Biochemist: A proline juts from a helix in our target, an antibiotic biosynthesis monooxygenase from Zooshikella, and a nanobody sits against it.

The target sequence is: MMIKVIVSRQLSEGVEPNYEILLKEALQTVVIASGFISAESLVDVNDANHRLLISHWTDIQSWQKWLYSEARKNLVGQIRPMLCYEEEVKIYIHSEQHLGLVSVTPHR

The starting nanobody is: DVQLVESGGGLVQPGGSLRLSCAASESIIRNYPMAWYRQGPGEQRELVAVILLTGSTAYADSVKGRFTISRDNAKNMVYLLMSNLRPEDTAVYYCNRNRFSPWGQGTQVTVSS

Here is the predicted structure of the unmutated complex.
Amino acid sequence: MMIKVIVSRQLSEGVEPNYEILLKEALQTVVIASGFISAESLVDVNDANHRLLISHWTDIQSWQKWLYSEARKNLVGQIRPMLCYEEEVKIYIHSEQHLGLVSVTPHR
Amino acid sequence: DVQLVESGGGLVQPGGSLRLSCAASESIIRNYPMAWYRQGPGEQRELVAVILLTGSTAYADSVKGRFTISRDNAKNMVYLLMSNLRPEDTAVYYCNRNRFSPWGQGTQVTVSS
């Protein structure tokens, strides 16, 4: 089941250029991860230090393999000094996929 | 188990200089980025400077051009060289690898005439 993962981060002041360099390295690395489909990096128009990274994966197992990979641990470890609080991770499916699961098997 | 030990704080006049030192374990210094944070009276702890494993540095806008973070891996030390100090720099300064790891006692810097 295809998923979207939203990672939310609040950066400290003054670190934006360094964060963008690290994020670019992370994105260049994740593109070869099994089950990765796409990613986009967003900036909150009301707070340039509030960042979202939205990624799309073939399944939750592929996301979990990346999440616990040595490559991701190293990149996130370099980002963590720049964060005001721990990153937040939320996992979603498309609402149509949810409706399909609910509508499976009328009693036949 | 080696904890973080900050030192080098003190009372200094505006425009003065100080060098803060942070002693940490070899495993921390060699494997993690290191940062200085500060907490002023009635304020939350804020990032001052960070040095990455690559040697790249970043600074809070309020200290750019005046403060320099460095590390000495052979001595297991991290430093913050503070120049042209202002009253607004008065705070307890802490070193750490991030905000989420245990804190040391910190070192007080007071900038006052």

Structural biologist: That is the target's P81, flanked by Q78, R80 and M82, with N18 and L22 on another helix. Every structure and outcome here is computed, not measured. Nanobody numbering is sequential, and each round mutates the template, the leading binder so far.

Biochemist: Would it bind better or worse after P to R at position 33 and T to S at position 57?

Structural biologist: Far worse, by prediction, with no reliable placement. Binder P33 rests against the target's G77, Q78 and P81, where arginine may be too bulky. T57 bonds to target N18 through its backbone, which serine could also do.

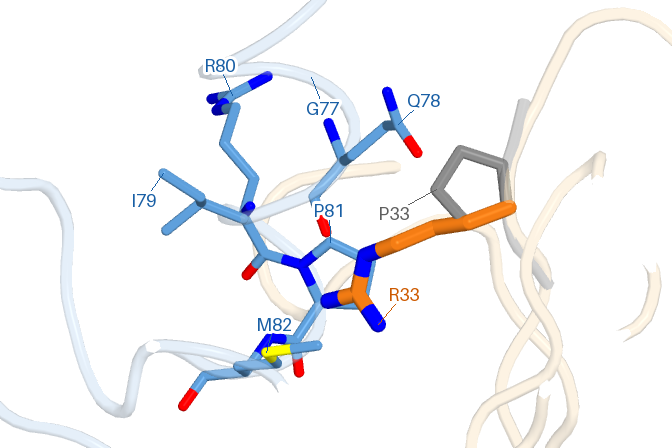
P to R at 33, overlaid on the template's pose near target G77, Q78 and P81, with the old side chain gray, the new orange and the target blue. Each close-up shows one of several predicted models, with close polar atoms joined by dashes; the text follows the consensus of the predictions, so the two can differ.

Biochemist: After P to A at position 33, T to S at 54 and S to A at 101, does it bind more or less avidly?

Structural biologist: Neither; predicted binding looks unchanged, so the template stays. A33 keeps only target Q78, which binder L53 now also meets, while binder F100 leaves target R80. The gains and losses may cancel. Positions 54 and 101 make no lasting contact.

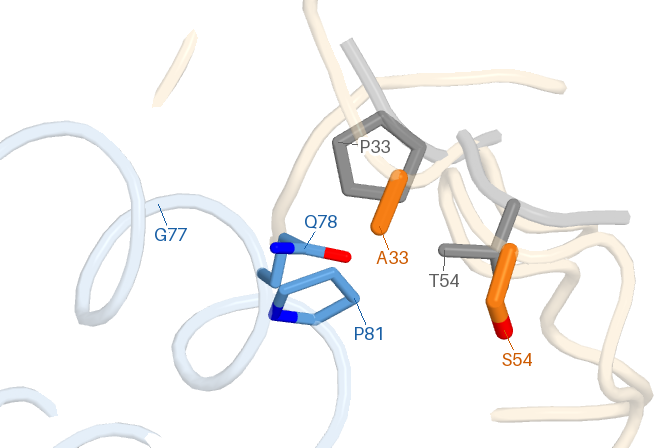
P to A at 33 and T to S at 54, near target G77, Q78 and P81.

Biochemist: Up, down or flat: binding after L to I at position 52, T to I at 54, S to E at 56 and Y to L at 59?

Structural biologist: Down, in the prediction, and the pose is uncertain. Only L52 has substantial contacts, with target L22 and M82. S56 merely grazes target N18, though glutamate might crowd it. The cause is unresolved.

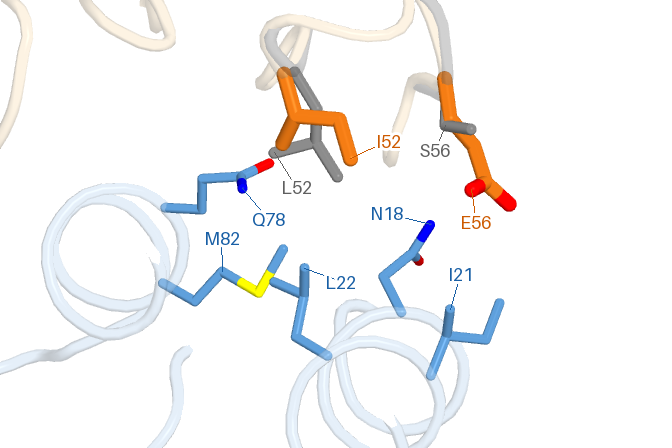
L to I at 52 and S to E at 56, near target N18, L22 and M82.

Biochemist: Is binding lower or higher after L to V at position 53 and A to S at 58?

Structural biologist: Higher, as modelled, making this the template. Position 58 still lies against target V15, but now hydrogen-bonds to target N18, as does binder S56. Binder L52 shifts from target L22 to N18, and V53 loses a faint touch on target Q78. Small hydroxyls plausibly suit N18's amide, although the two mutations aren't separated.

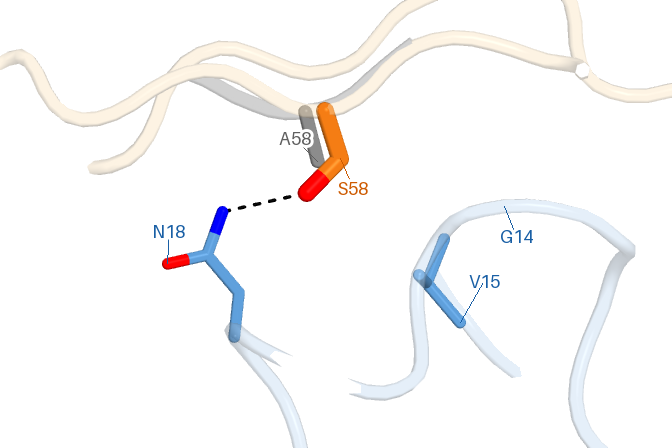
A to S at 58, beside target V15 and N18.

Biochemist: Better or worse after L to I at position 52 and N to E at 98?

Structural biologist: The prediction is far worse, without a dependable pose. L52 covers target N18 and M82, and N98 meets target R80 and P81. Glutamate might seem to suit R80, so these contacts don't explain the drop.

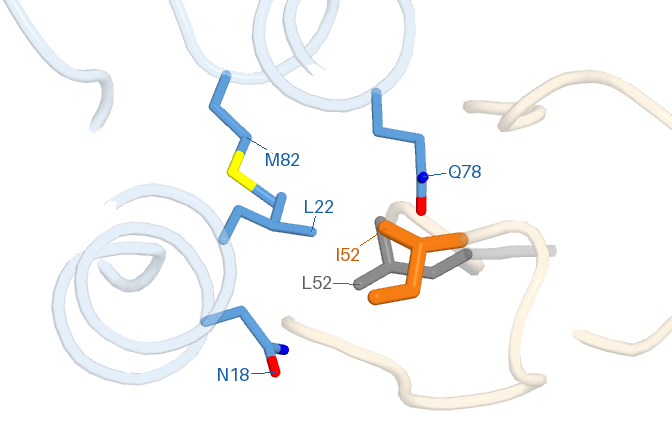
L to I at 52, near target N18, L22 and M82.

Biochemist: More or less avid with those same two mutations plus F to N at position 100?

Structural biologist: Far less avid than the template, the prediction suggests, and again unplaced. F100 spreads over target R80, L83, Y85 and E86, a surface asparagine could hardly cover. But the other two mutations already fare badly without it.

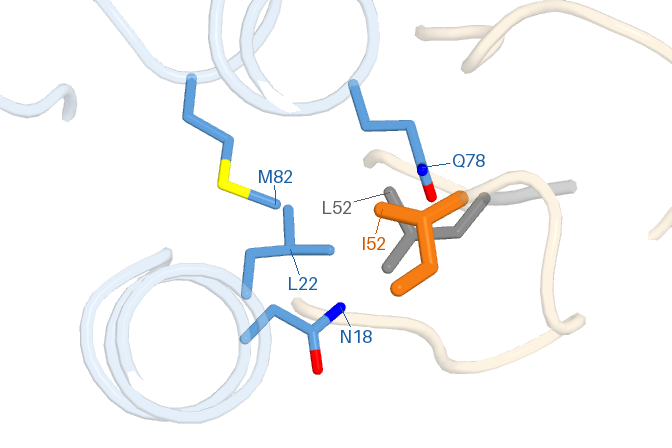
L to I at 52, with target N18, Q78 and M82.

Biochemist: Up, down or flat after A to V at position 35, N to G at 98 and F to Y at 100?

Structural biologist: Sharply down, as computed, with no settled pose. A35 just brushes target P81, so valine may crowd it. Glycine removes the side chain facing target R80 and P81, while tyrosine adds a hydroxyl to the contacting ring. Any could matter.

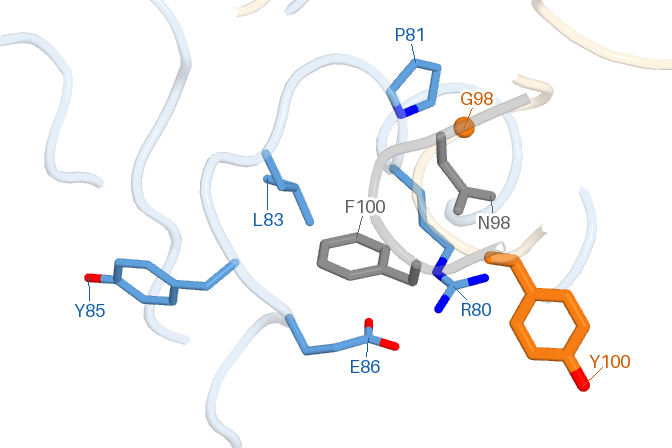
F to Y at 100 and N to G at 98, overlaid near target R80, P81 and Y85.

Biochemist: Lower or higher after T to I at position 57, S to R at 58 and F to L at 100?

Structural biologist: Predicted binding is much lower, and the placement doubtful. Isoleucine could keep the backbone bond to target N18. Arginine, however, may not fit where serine nestles against target V15 and N18, and leucine gives up the aromatic face.

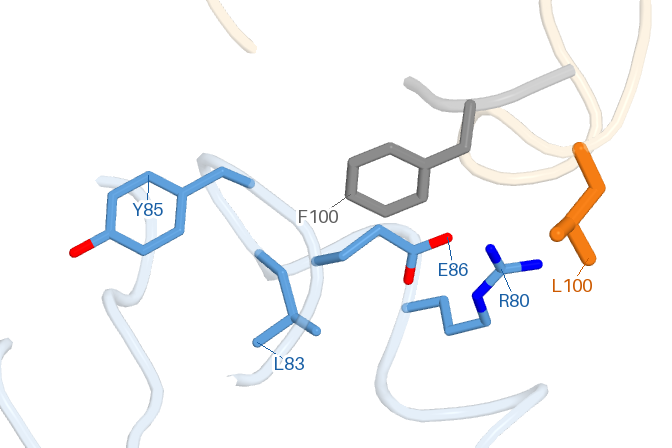
F to L at 100, overlaid near target R80, L83 and Y85.

Biochemist: Better or worse after S to N at position 58, R to V at 99 and F to S at 100?

Structural biologist: Much worse, apparently; no convincing complex is predicted. Asparagine can hydrogen-bond but needs more room than serine. Shortening R99, which lies on target C84, and F100 probably also strips CDR3 of packing surface.

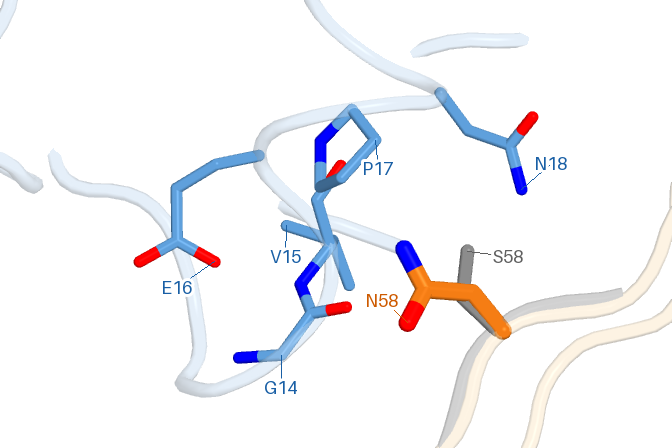
S to N at 58, overlaid near target V15 and N18.

Biochemist: More or less avid after R to N at position 97 and R to F at 99?

Structural biologist: Far less, by prediction, with no trustworthy pose. R97 only skims target P81, and R99 leans on target C84. Losing two positive charges or reshaping the loop might matter, but such sparse contacts explain little.

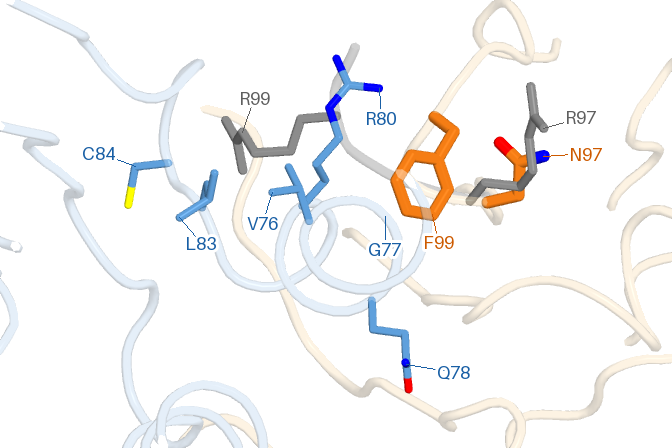
R to F at 99 and R to N at 97, overlaid near target R80 and C84.

Biochemist: Up, down or flat after S to F at position 56 and F to L at 100?

Structural biologist: Well down, in the model, and the binder's position is unclear. Phenylalanine cannot replace S56's hydrogen bond to target N18, and leucine probably covers less around target Y85, so both ends of the interface may suffer.

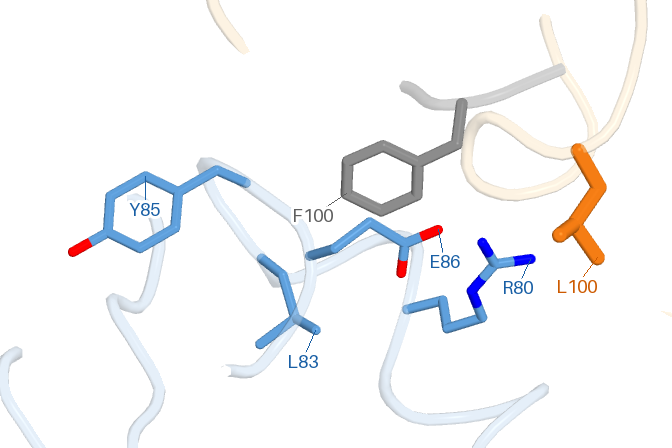
F to L at 100, overlaid beside target L83, Y85 and E86.

Biochemist: Lower or higher after L to F at position 52 and S to V at 58?

Structural biologist: Far lower, as predicted, with no firm placement. Both residues contact target N18. Valine lacks the hydroxyl that bonds to it, and phenylalanine may be too large between it and target M82.

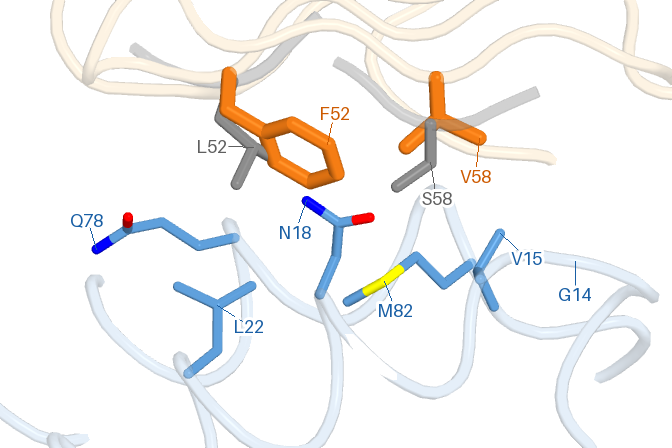
L to F at 52 and S to V at 58, near target V15, N18 and M82.

Biochemist: Better or worse after S to G at position 58, N to G at 98, R to G at 99 and F to G at 100?

Structural biologist: Far worse, computationally, and no clear pose emerges. All four side chains touch the target in the template. Glycines remove them and probably loosen CDR3 too.

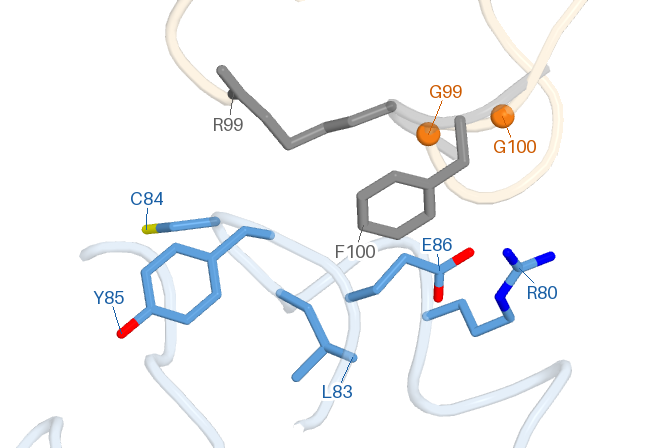
F to G at 100 and R to G at 99, overlaid near target R80, C84 and Y85.

Biochemist: More or less avid after P to Y at position 33, A to N at 35, L to I at 52 and R to T at 99?

Structural biologist: Expect far less avid binding, with an unreliable pose. P33 sits on target Q78 and P81, and A35 borders that proline, so enlarging both may obstruct it. The other two mutations prevent a firm attribution.

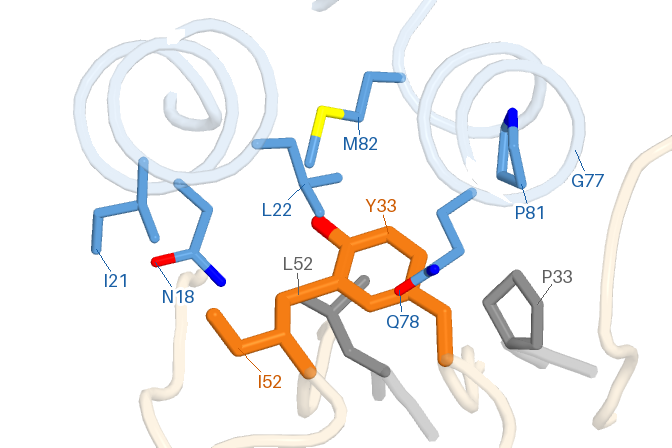
P to Y at 33 and L to I at 52, near target L22, Q78 and P81.

Biochemist: Up, down or flat after P to A at position 33, T to S at 54, T to I at 57 and N to E at 98?

Structural biologist: Up, by prediction, and this becomes the template. A33 keeps target Q78 but releases P81, I57 retains the backbone bond to target N18, and S54 stays clear. E98 only grazes target R80, so a salt bridge is no evident explanation. Binder Y37 loses its bond to the target's P81 backbone, but binder V53 gains packing and a backbone bond with target Q78, and binder L52 regains target L22. A snugger CDR2 may be the benefit.

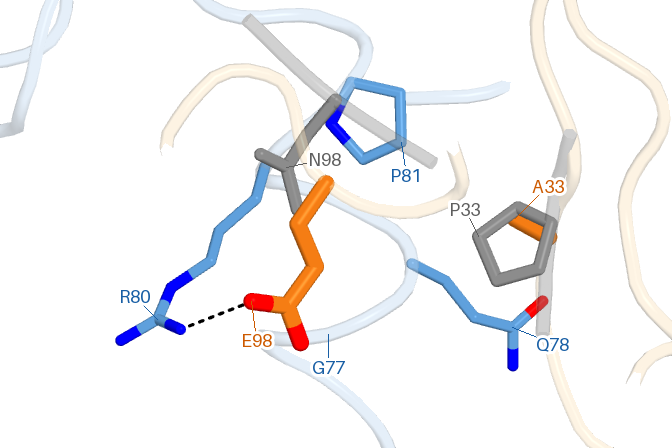
N to E at 98 and P to A at 33, near target Q78, R80 and P81.

Biochemist: Lower or higher after L to F at position 52 and Y to R at 59?

Structural biologist: Much lower, as modelled. F52 keeps leucine's partners, target N18, L22 and M82, while R59 loses slight contact with target E13 and G14. Binder A33 and Y37 regain target P81, and binder R99 bonds to target S12. But binder I57 loses its N18 bond and S58 leaves target V15. The larger ring may pry CDR2 away.

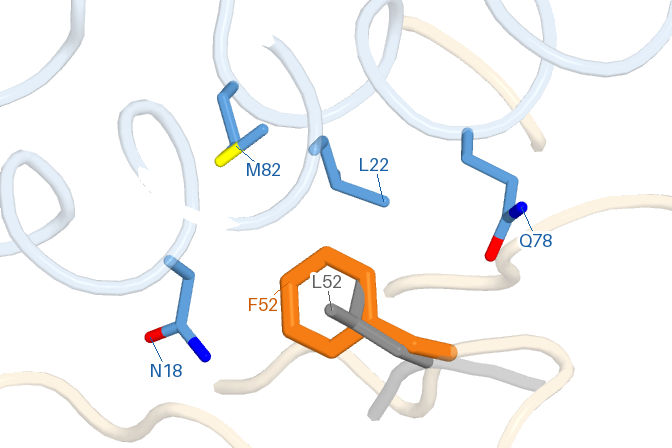
L to F at 52, near target N18, L22 and M82.

Biochemist: Better or worse after L to I at position 52, Y to L at 59 and R to I at 97?

Structural biologist: Better, the prediction says, so these carry forward. I52 holds target N18 and L22 but drops M82. L59 brushes target E13 and G14 as tyrosine does, and position 97 remains without steady contact. The contacts don't explain the gain, but isoleucine at 52, like glutamate at 98, evidently depends on the mutations around it.

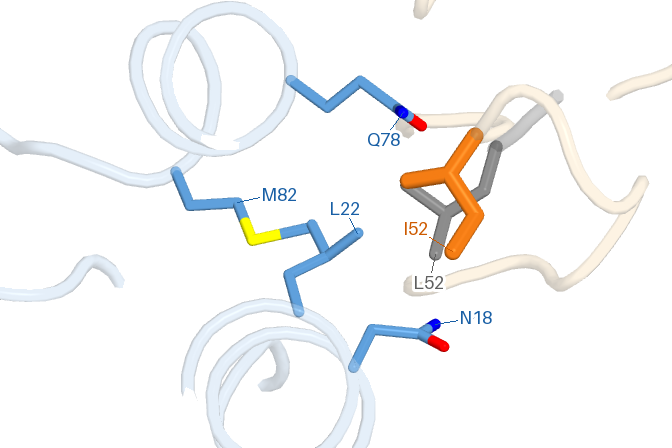
L to I at 52, beside target N18 and L22.

Biochemist: Which design leads overall?

Structural biologist: That last one, predicted to bind far better than the start, with a confident interface.

Its sequence is: DVQLVESGGGLVQPGGSLRLSCAASESIIRNYAMAWYRQGPGEQRELVAVIIVSGSISLADSVKGRFTISRDNAKNMVYLLMSNLRPEDTAVYYCNIERFSPWGQGTQVTVSS

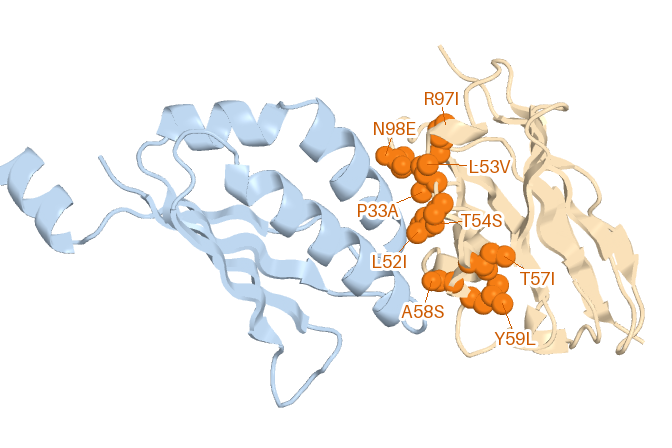
The whole final complex, target pale blue and binder pale orange, with side chains that differ from the start as orange spheres.

Biochemist: So what does this target want?

Structural biologist: The predictions favor a CDR2 wrapped around target N18, with small hydroxyl side chains at binder 56 and 58, a backbone bond from 57, and a medium aliphatic residue at 52 reaching target L22. On the other helix, binder A33 and V53 meet Q78 and V50 meets P81, while E98 lies along G77, Q78 and P81 and bonds to R80 through its backbone. Binder L47 rests on target S12, and D61 sits near target E13, a possible repulsion.

They disfavor bulk at binder 33, 56 and 58, and phenylalanine at 52. Every variant replacing R99 or F100 also fares badly, though neither is among the final contacts. Since mutations always come in groups, these preferences remain inferences.